Student: Which surface of the target does this nanobody cover?

Tutor: A mostly helical face, plus an adjoining loop, of a hemerythrin-like domain-containing protein from Legionella. The structures and binding effects are plausible, but all are computed, not measured.

Student: The target is MSIYTFIKKDHRNVEELLAKIEKLEYDQIELRNDLFNKLQAKILVHSKAEEKIFYSPLQRFSLTEEEIKHAKEEHAKVEHMLERLSDSSLNGAGWFHLFTTMAATIRHHIREEESQIFEDAEVELSSEKAQEMEIAMKNEERKIEHNIHPHMR

The starting nanobody is QVQLQESGGGLVQPGGSLRLSCAASGRDFEIAAMSWFRQAPGKEREFVATANVRYPRAFYADSVQGRFTVSRDNAKNTVYLQMNSLKPEDTAVYYCAILASSPYHPAEWYWGQGTQVTVSS

Predicted starting complex, target first:
């Protein structure tokens, strides 16, 4: 197993949650909030662990430095949109409009990461290093999940 | 990039109908949503309607629900806004907006020039 397979698995889970929310009727607010809370937690855990374990080493190489900088900027954009979507002042249509914007941003980020960034990372990282990163990423996500949801699951 | 061409605005009596259209063109872009916004004099731009390209569902502002219908022609990359039972308060410049991305650019909203709709008696 490698860091690339692990990140792709996380991305499929995020995409599944995005699709579930996009299929909701306008008045299914309770279900929307439940799914959004799961989505927000998954994105934050993934992004924080990814930046620490995967992005930080890659930022040191000239081949990947600019790509990682842009990827971190996309993470920040998504985090800002998550904060706005958590704000109770947004209403139904406005909420879905912002959610659609965030979903498109996430899907673009995922596509770029799994293509160009992974391709360039494989130039700089050995398969052994990618295996080590997978283990570290998994452990970091568990640590972050515990801090977000202590004593719940 | 993405270019937008709007049409269909004009002067209409209260209770009348208009159909706006907006055609998107360009290279290497993927559309996530096509939306309509409007701006009345002295007011901020407000959301009217959106058509999501992934699902057949449309979303409307409360003020137009039941009177306006958004639709798409996928073959032409064109979105339409059918406006029925028009009221003086619908008077505004109507803007088409497209949420699009490409391999080289993250998702962004692209805006048309606007088309004037005037409802007067």
């Amino acid at each position: 197993m490698s860091i690339y397979t692990f990140i792709k698995k996380d991305h499929r889970n995020v995409e599944e949650l995005l699709a579930k929310i996009e299929k909701l009727e306008y008045d299914q607010i309770e279900l929307r909030n439940d799914l959004f809370n799961k989505l927000q937690a998954k994105i934050l855990v993934h992004s924080k662990a990814e930046e620490k374990i995967f992005y930080s080493p890659l930022q040191r190489f000239s081949l990947t430095e600019e790509e990682i900088k842009h990827a971190k900027e996309e993470h920040a954009k998504v985090e800002h949109m998550l904060e706005r979507l958590s704000d109770s002042s947004l209403n139904g249509a406005g909420w879905f409009h912002l959610f659609t914007t965030m979903a498109a941003t996430i899907r673009h980020h995922i596509r770029e990461e799994e293509s160009q960034i992974f391709e360039d990372a494989e130039v700089e990282l050995s398969s052994e290093k990618a295996q080590e990163m997978e283990i570290a990423m998994k452990n970091e996500e568990r640590k972050i999940e515990h801090n977000i949801h202590p004593h719940m699951r | 990039q993405v270019q937008l061409q709007e049409s269909g605005g004009g002067l209409v009596q209260p209770g009348g109908s208009l159909r706006l259209s907006c055609a998107a063109s360009g290279r290497d872009f993927e559309i996530a949503a096509m939306s309509w916004f409007r701006q009345a004099p002295g007011k901020e731009r407000e959301f009217v309607a959106t058509a999501n390209v992934r699902y057949p569902r449309a979303f409307y502002a409360d003020s137009v629900q039941g009177r306006f219908t958004v639709s798409r022609d996928n073959a032409k990359n064109t979105v339409y806004l059918q406006m029925n039972s028009l009221k003086p308060e619908d008077t505004a410049v109507y803007y088409c907006a497209i949420l699009a991305s490409s391999p080289y650019h993250p998702a962004e909203w692209y805006w048309g020039q606007g088309t004037q709709v005037t409802v007067s008696s």

Tutor: Numbering is sequential along each chain, not an antibody scheme. Mutated residues are always the nanobody's, and the partners they touch are the target's.

Student: We begin with Glu30→Trp and Ser101→His. Glu30 forms a salt bridge with Arg111; Ser101 grazes His108 and Arg111.

Tutor: The pair ranks worse than the start, with no reliable binding arrangement. Lost charge pairing or added bulk could be responsible.

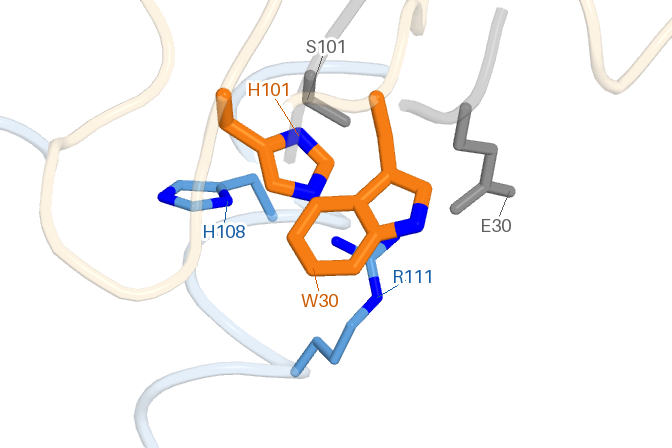
Glu30→Trp and Ser101→His near His108 and Arg111, with old side chains gray, new ones orange and target residues blue. In every panel, a dashed line is a polar contact in that particular model; the text goes by what most predictions agree on, which may be fewer bonds.

Student: What about Asn52→Asp, Tyr55→Phe and Ser102→Gly? Asn52 brushes Thr100, Tyr55 lies against Glu22 and Lys23, and Ser102 makes a backbone hydrogen bond to His108.

Tutor: The ranking hardly moves, so the baseline stays. Phe55 keeps the ring's contacts, suggesting the hydroxyl is dispensable. The His108 bond goes, as does the nanobody's Arg57 packing against Glu25.

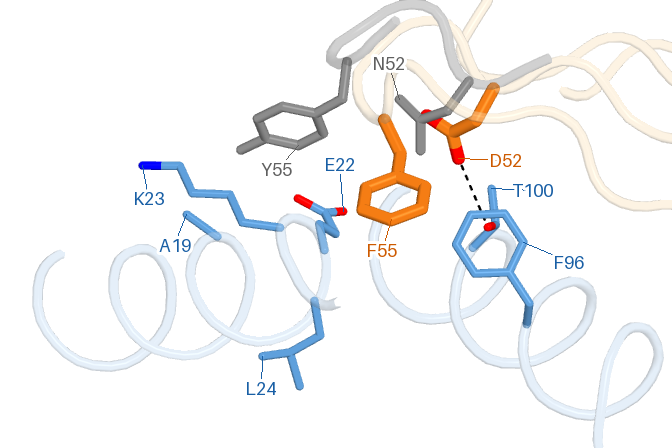
Tyr55→Phe and Asn52→Asp near Glu22, Lys23 and Thr100.

Student: And Asn52→Asp with Ser102→Asn, from those same Thr100 and His108 contacts?

Tutor: That is expected to hurt, and the placement becomes uncertain. Asp52 was tolerated in the previous round, which points to Asn102 without isolating it.

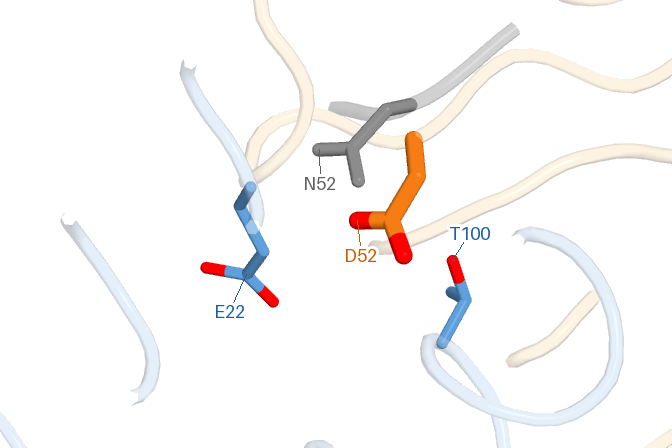
Asn52→Asp overlaid on the baseline pose, near Glu22 and Thr100.

Student: Ala107, in CDR3, rests on Ala104. What does Ala107→Leu do?

Tutor: The predicted effect is positive, making this the baseline. Leucine reaches Thr105 and His108 as well, probably filling space alanine left empty. The nanobody's Phe47 gains contact with His97, while its Leu99 leaves Thr100.

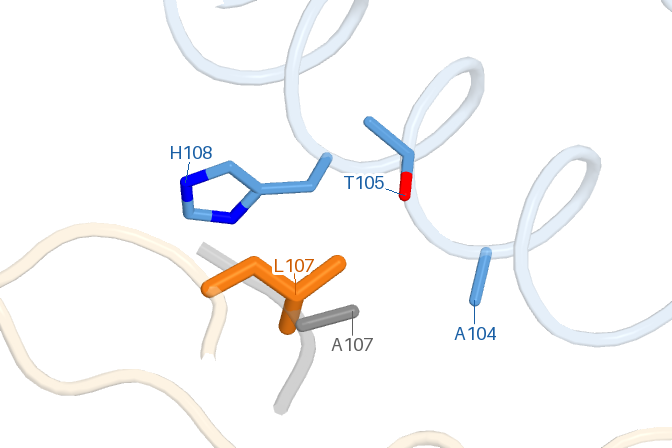
Ala107→Leu beside Ala104, Thr105 and His108.

Student: Leu99 now sits against Thr101. How does Leu99→Arg fare?

Tutor: Far worse in the ranking, with no dependable pose. A charge may be costly to bury against this threonine and alanine patch.

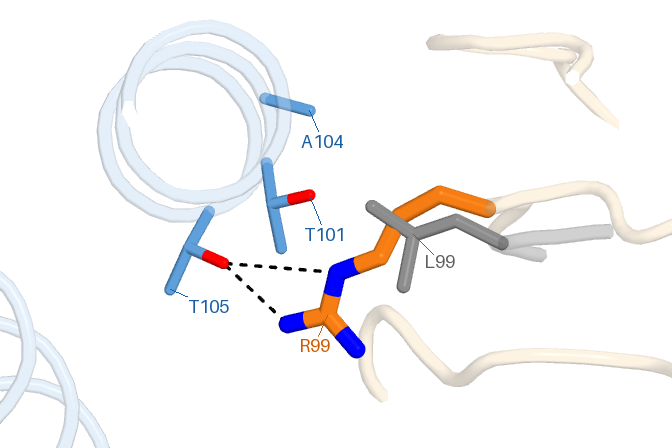
Leu99→Arg near Thr101, Ala104 and Thr105.

Student: Next come Ala33→Trp and Arg57→Pro. Ala33 skims Thr100; Arg57 bonds to Leu24's backbone and pairs with Glu25.

Tutor: They are computed to be strongly unfavorable, leaving no convincing complex. Tryptophan may crowd the helix, and proline can't make arginine's bonds and may distort CDR2.

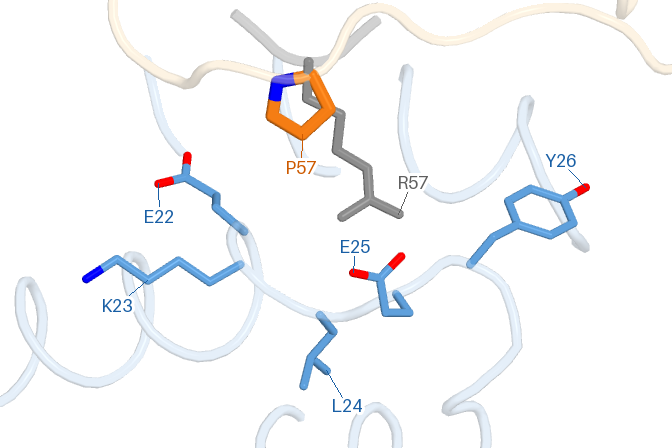
Arg57→Pro overlaid on the baseline pose, beside Glu22 through Tyr26.

Student: Take Phe59→Met with Leu99→Tyr, where the old residues touch Phe96 and Thr101 respectively.

Tutor: This ranks worse, and the pose is unsettled. Losing ring-to-ring contact with Phe96 might matter, but either mutation could be responsible.

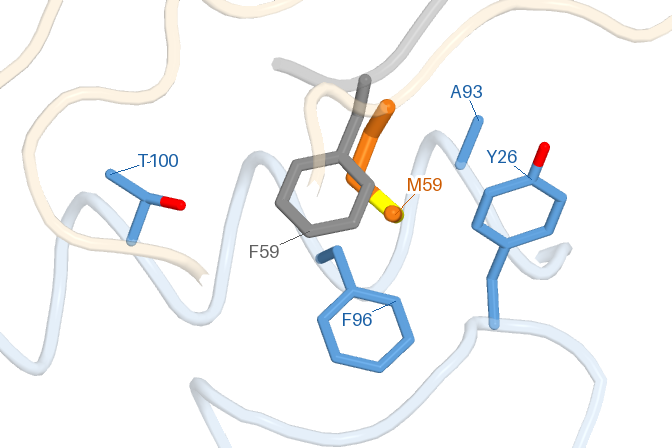
Phe59→Met near Tyr26, Ala93, Phe96 and Thr100.

Student: And Leu99→Lys alone, again at the Thr101 contact?

Tutor: It is expected to hurt badly. As with arginine, no trustworthy pose emerges, reinforcing the inference that charge is unwelcome here.

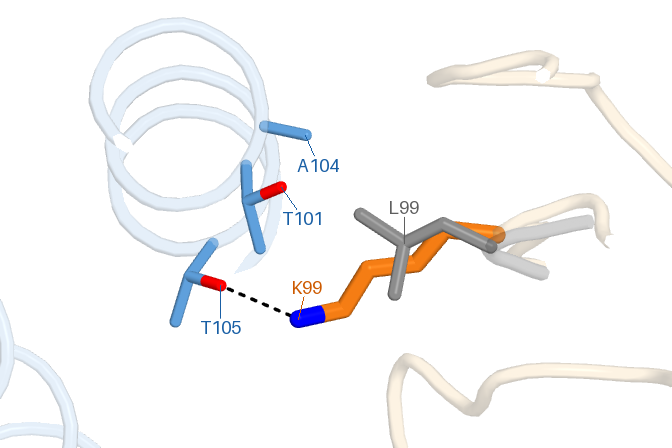
Leu99→Lys near Thr101, Ala104 and Thr105.

Student: In CDR2, Arg54 lies against the like-charged Arg107, and Tyr55 against Glu22. What about Arg54→Glu with Tyr55→Thr?

Tutor: Together they rank better and become the baseline. Glu54 keeps the Arg107 contact and forms a salt bridge with Arg111, while Thr55 only brushes Glu22. Trading repulsion for attraction is the likely reason, though neither mutation appears alone.

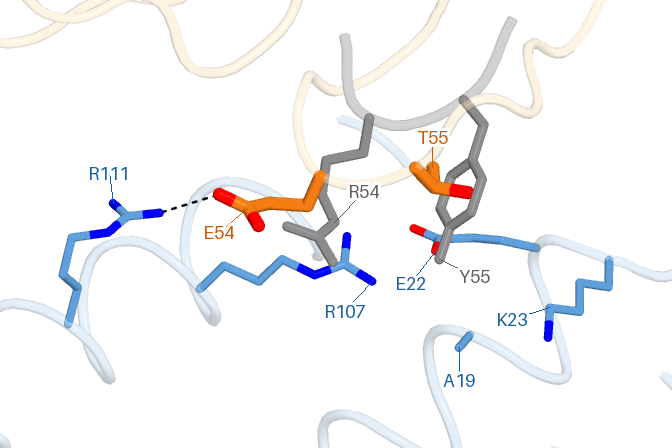
Arg54→Glu and Tyr55→Thr near Glu22, Lys23, Arg107 and Arg111.

Student: Then Ala33→Val, in CDR1, where alanine just reaches Thr100 and Ala104?

Tutor: That is computed to be favorable and is carried forward. Valine settles against Thr100, apparently adding enough nonpolar bulk to close a small gap. The nanobody's Arg57 also gains a bond to Glu22's backbone.

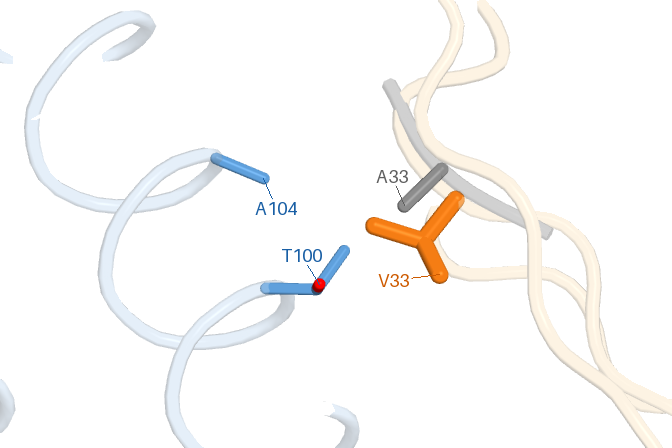
Ala33→Val beside Thr100 and Ala104.

Student: Arg57 now bonds to the backbone of Glu22, Lys23 and Leu24, and Phe59 touches Tyr26 and Phe96. What of Arg57→Gly with Phe59→His?

Tutor: The predicted effect is neutral, so neither is kept. Gly57 has no lasting contact, but His59 stays against Phe96 and hydrogen-bonds to Tyr26, and the nanobody's Pro106 meets His70. These gains may offset the loss.

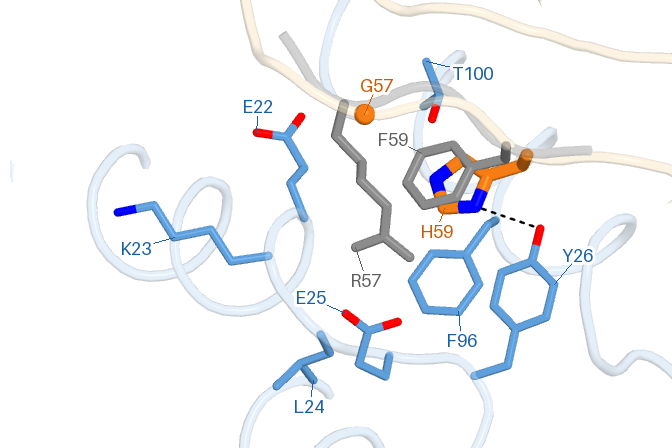
Arg57→Gly and Phe59→His near Glu22 through Tyr26, and Phe96.

Student: Consider Leu99→Tyr with Pro106→Arg. Leu99 touches Thr101, while Pro106 has no steady partner.

Tutor: The pair is expected to help and joins the baseline. Tyr99 covers Thr101 and Ala104 and hydrogen-bonds to Lys77 and Thr105. Arg106 lies along His70, forming a salt bridge with Glu73, and the nanobody's Leu107 gains a backbone bond to Lys77. An uncharged ring with a polar tip seems to suit the site, but tyrosine ranked worse alongside Met59, so context matters.

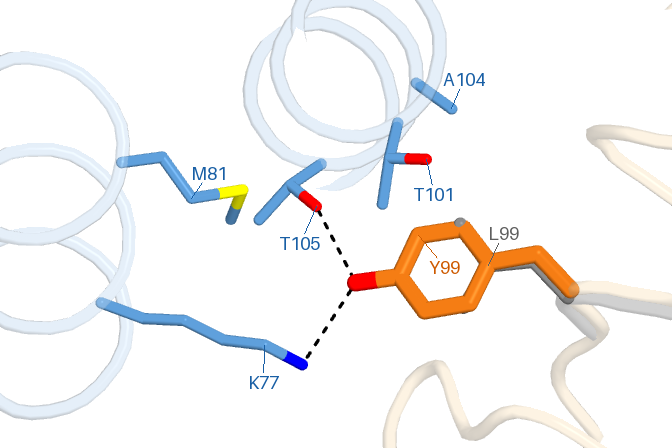
Leu99→Tyr among Lys77, Met81, Thr101, Ala104 and Thr105.

Student: How about Glu30→Arg, Asn52→Ser and His105→Gly? Asn52 now rests on Thr100; the others have no stable contact.

Tutor: This combination ranks better and is adopted. Gly105 makes backbone hydrogen bonds to His70 and His108, perhaps because glycine lets the loop approach. Ser52 loosens the Thr100 contact and Arg30 sits near the like-charged Arg111, so their contacts don't explain the gain.

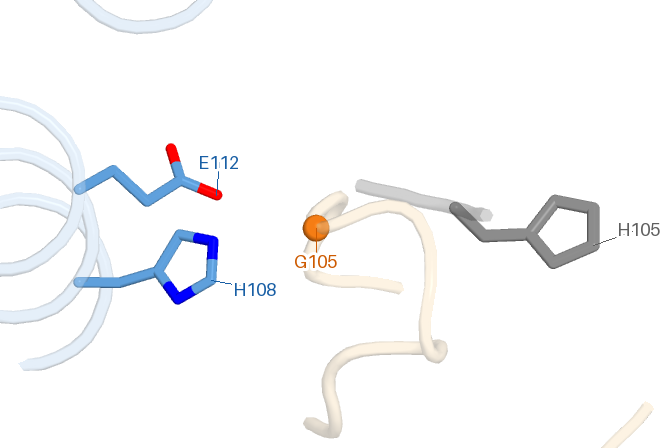
His105→Gly near His108 and Glu112, with the old binder overlaid on the new pose.

Student: Ser35 hydrogen-bonds to His97. What happens with Ser35→Ile?

Tutor: The predicted effect is negative. Isoleucine touches His97 but can't make that bond, and the nanobody's Phe37 loses its own His97 contact, possibly through crowding.

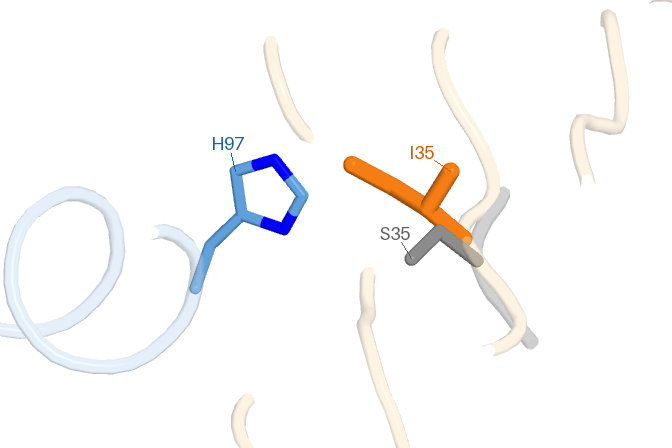
Ser35→Ile beside His97.

Student: Now Val33→Asp and Leu107→Val. Val33 touches Thr100; Leu107 contacts Thr105 and His108, besides its backbone bond to Lys77.

Tutor: They rank far worse, without a credible pose. Aspartate brings charge into a nonpolar contact and valine has less reach than leucine; either could contribute.

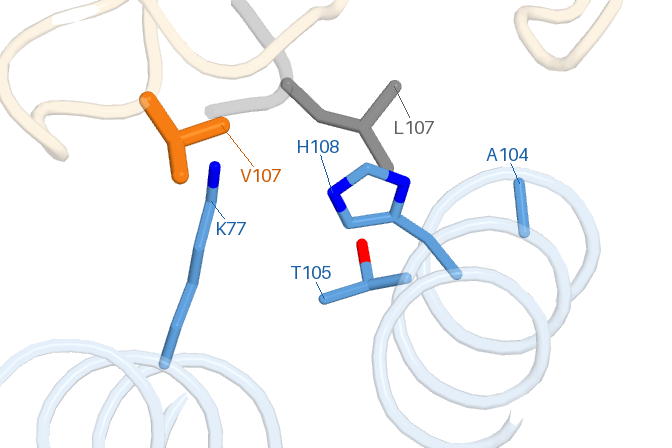
Leu107→Val overlaid on the baseline pose, near Lys77, Ala104, Thr105 and His108.

Student: And Thr50→His, where threonine leans on His97?

Tutor: It is computed to be unfavorable. His50 keeps His97 and adds packing and a hydrogen bond with Thr100, so the contacts don't account for the drop.

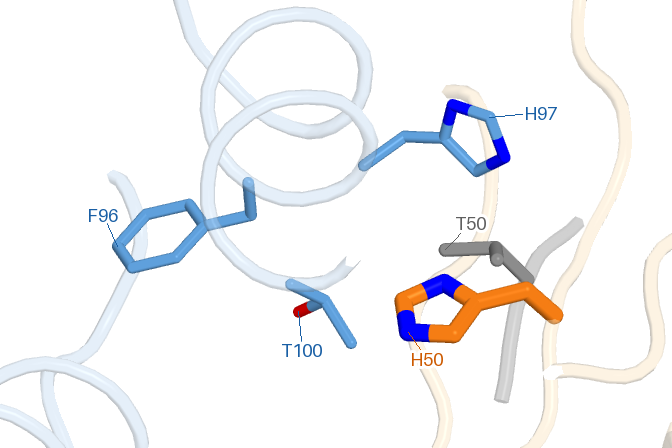
Thr50→His near Phe96, His97 and Thr100.

Student: What about Tyr99→Asp with Gly105→Glu? Tyr99 engages Lys77, Thr101, Ala104 and Thr105, and Gly105 bonds to His70 and His108.

Tutor: The predicted effect is strongly negative, and no clear pose remains. Aspartate removes the ring and adds charge at 99, while glutamate may obstruct the loop's close approach.

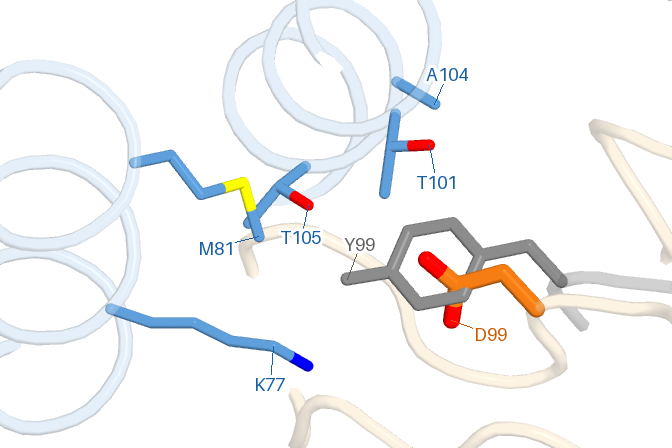
Tyr99→Asp overlaid on the baseline pose, near Lys77, Thr101, Ala104 and Thr105.

Student: Then Ala32→Leu and Ala58→Thr? Ala32 grazes Ala104, and Ala58 has no steady contact.

Tutor: They rank about level with the baseline, which stands. Leu32 meets Ala104 more fully and Thr58 remains unengaged. The nanobody's Thr50 leaves His97, perhaps cancelling any gain.

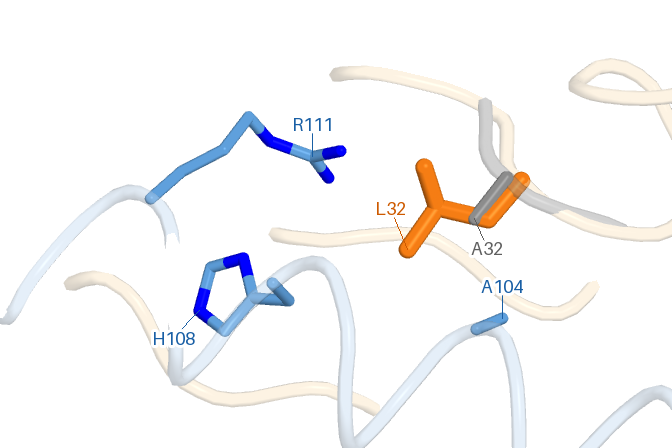
Ala32→Leu near Ala104, His108 and Arg111.

Student: Which design is best overall?

Tutor: The one carrying Glu30→Arg, Ala33→Val, Asn52→Ser, Arg54→Glu, Tyr55→Thr, Leu99→Tyr, His105→Gly, Pro106→Arg and Ala107→Leu. It ranks far better than the start, with a confidently predicted interface.

Its sequence is QVQLQESGGGLVQPGGSLRLSCAASGRDFRIAVMSWFRQAPGKEREFVATASVETPRAFYADSVQGRFTVSRDNAKNTVYLQMNSLKPEDTAVYYCAIYASSPYGRLEWYWGQGTQVTVSS

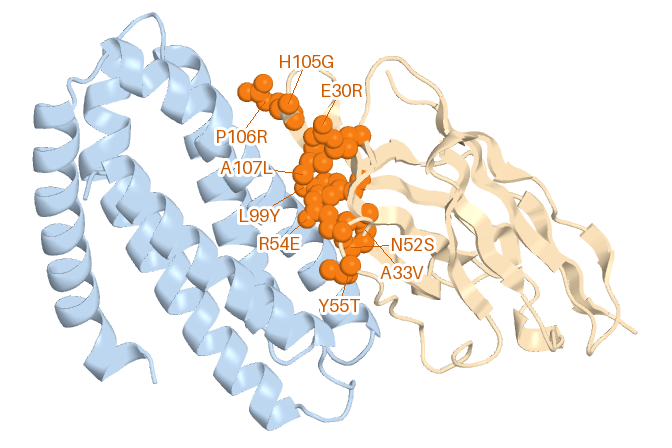
The final complex, target pale blue and nanobody pale orange, with changed side chains as orange spheres.

Student: So what does this target want from a binder?

Tutor: The predictions favor uncharged, well-fitted side chains over the central helix: Val33 against Thr100, Leu107 against Thr105 and His108, and Tyr99 across Thr101 and Ala104. Only the first two are supported by single mutations. The target's His97 suits a small hydrogen-bonding partner, Ser35, alongside the nanobody's Phe37, Phe47, Thr50 and Trp109.

Around that center, they favor complementary charges, with Glu54 facing Arg107 and Arg111, and Arg106 facing Glu73. Glycine at 105 appears to allow close backbone bonds. Arg57 and a ring at 59 engage the stretch from Glu22 to Tyr26, though Arg57 can go when His59 is present.

They argue against charge at 99, isoleucine at 35 and histidine at 50, and, less certainly, against charge or great bulk at 33. Extra contacts alone don't guarantee better predicted binding.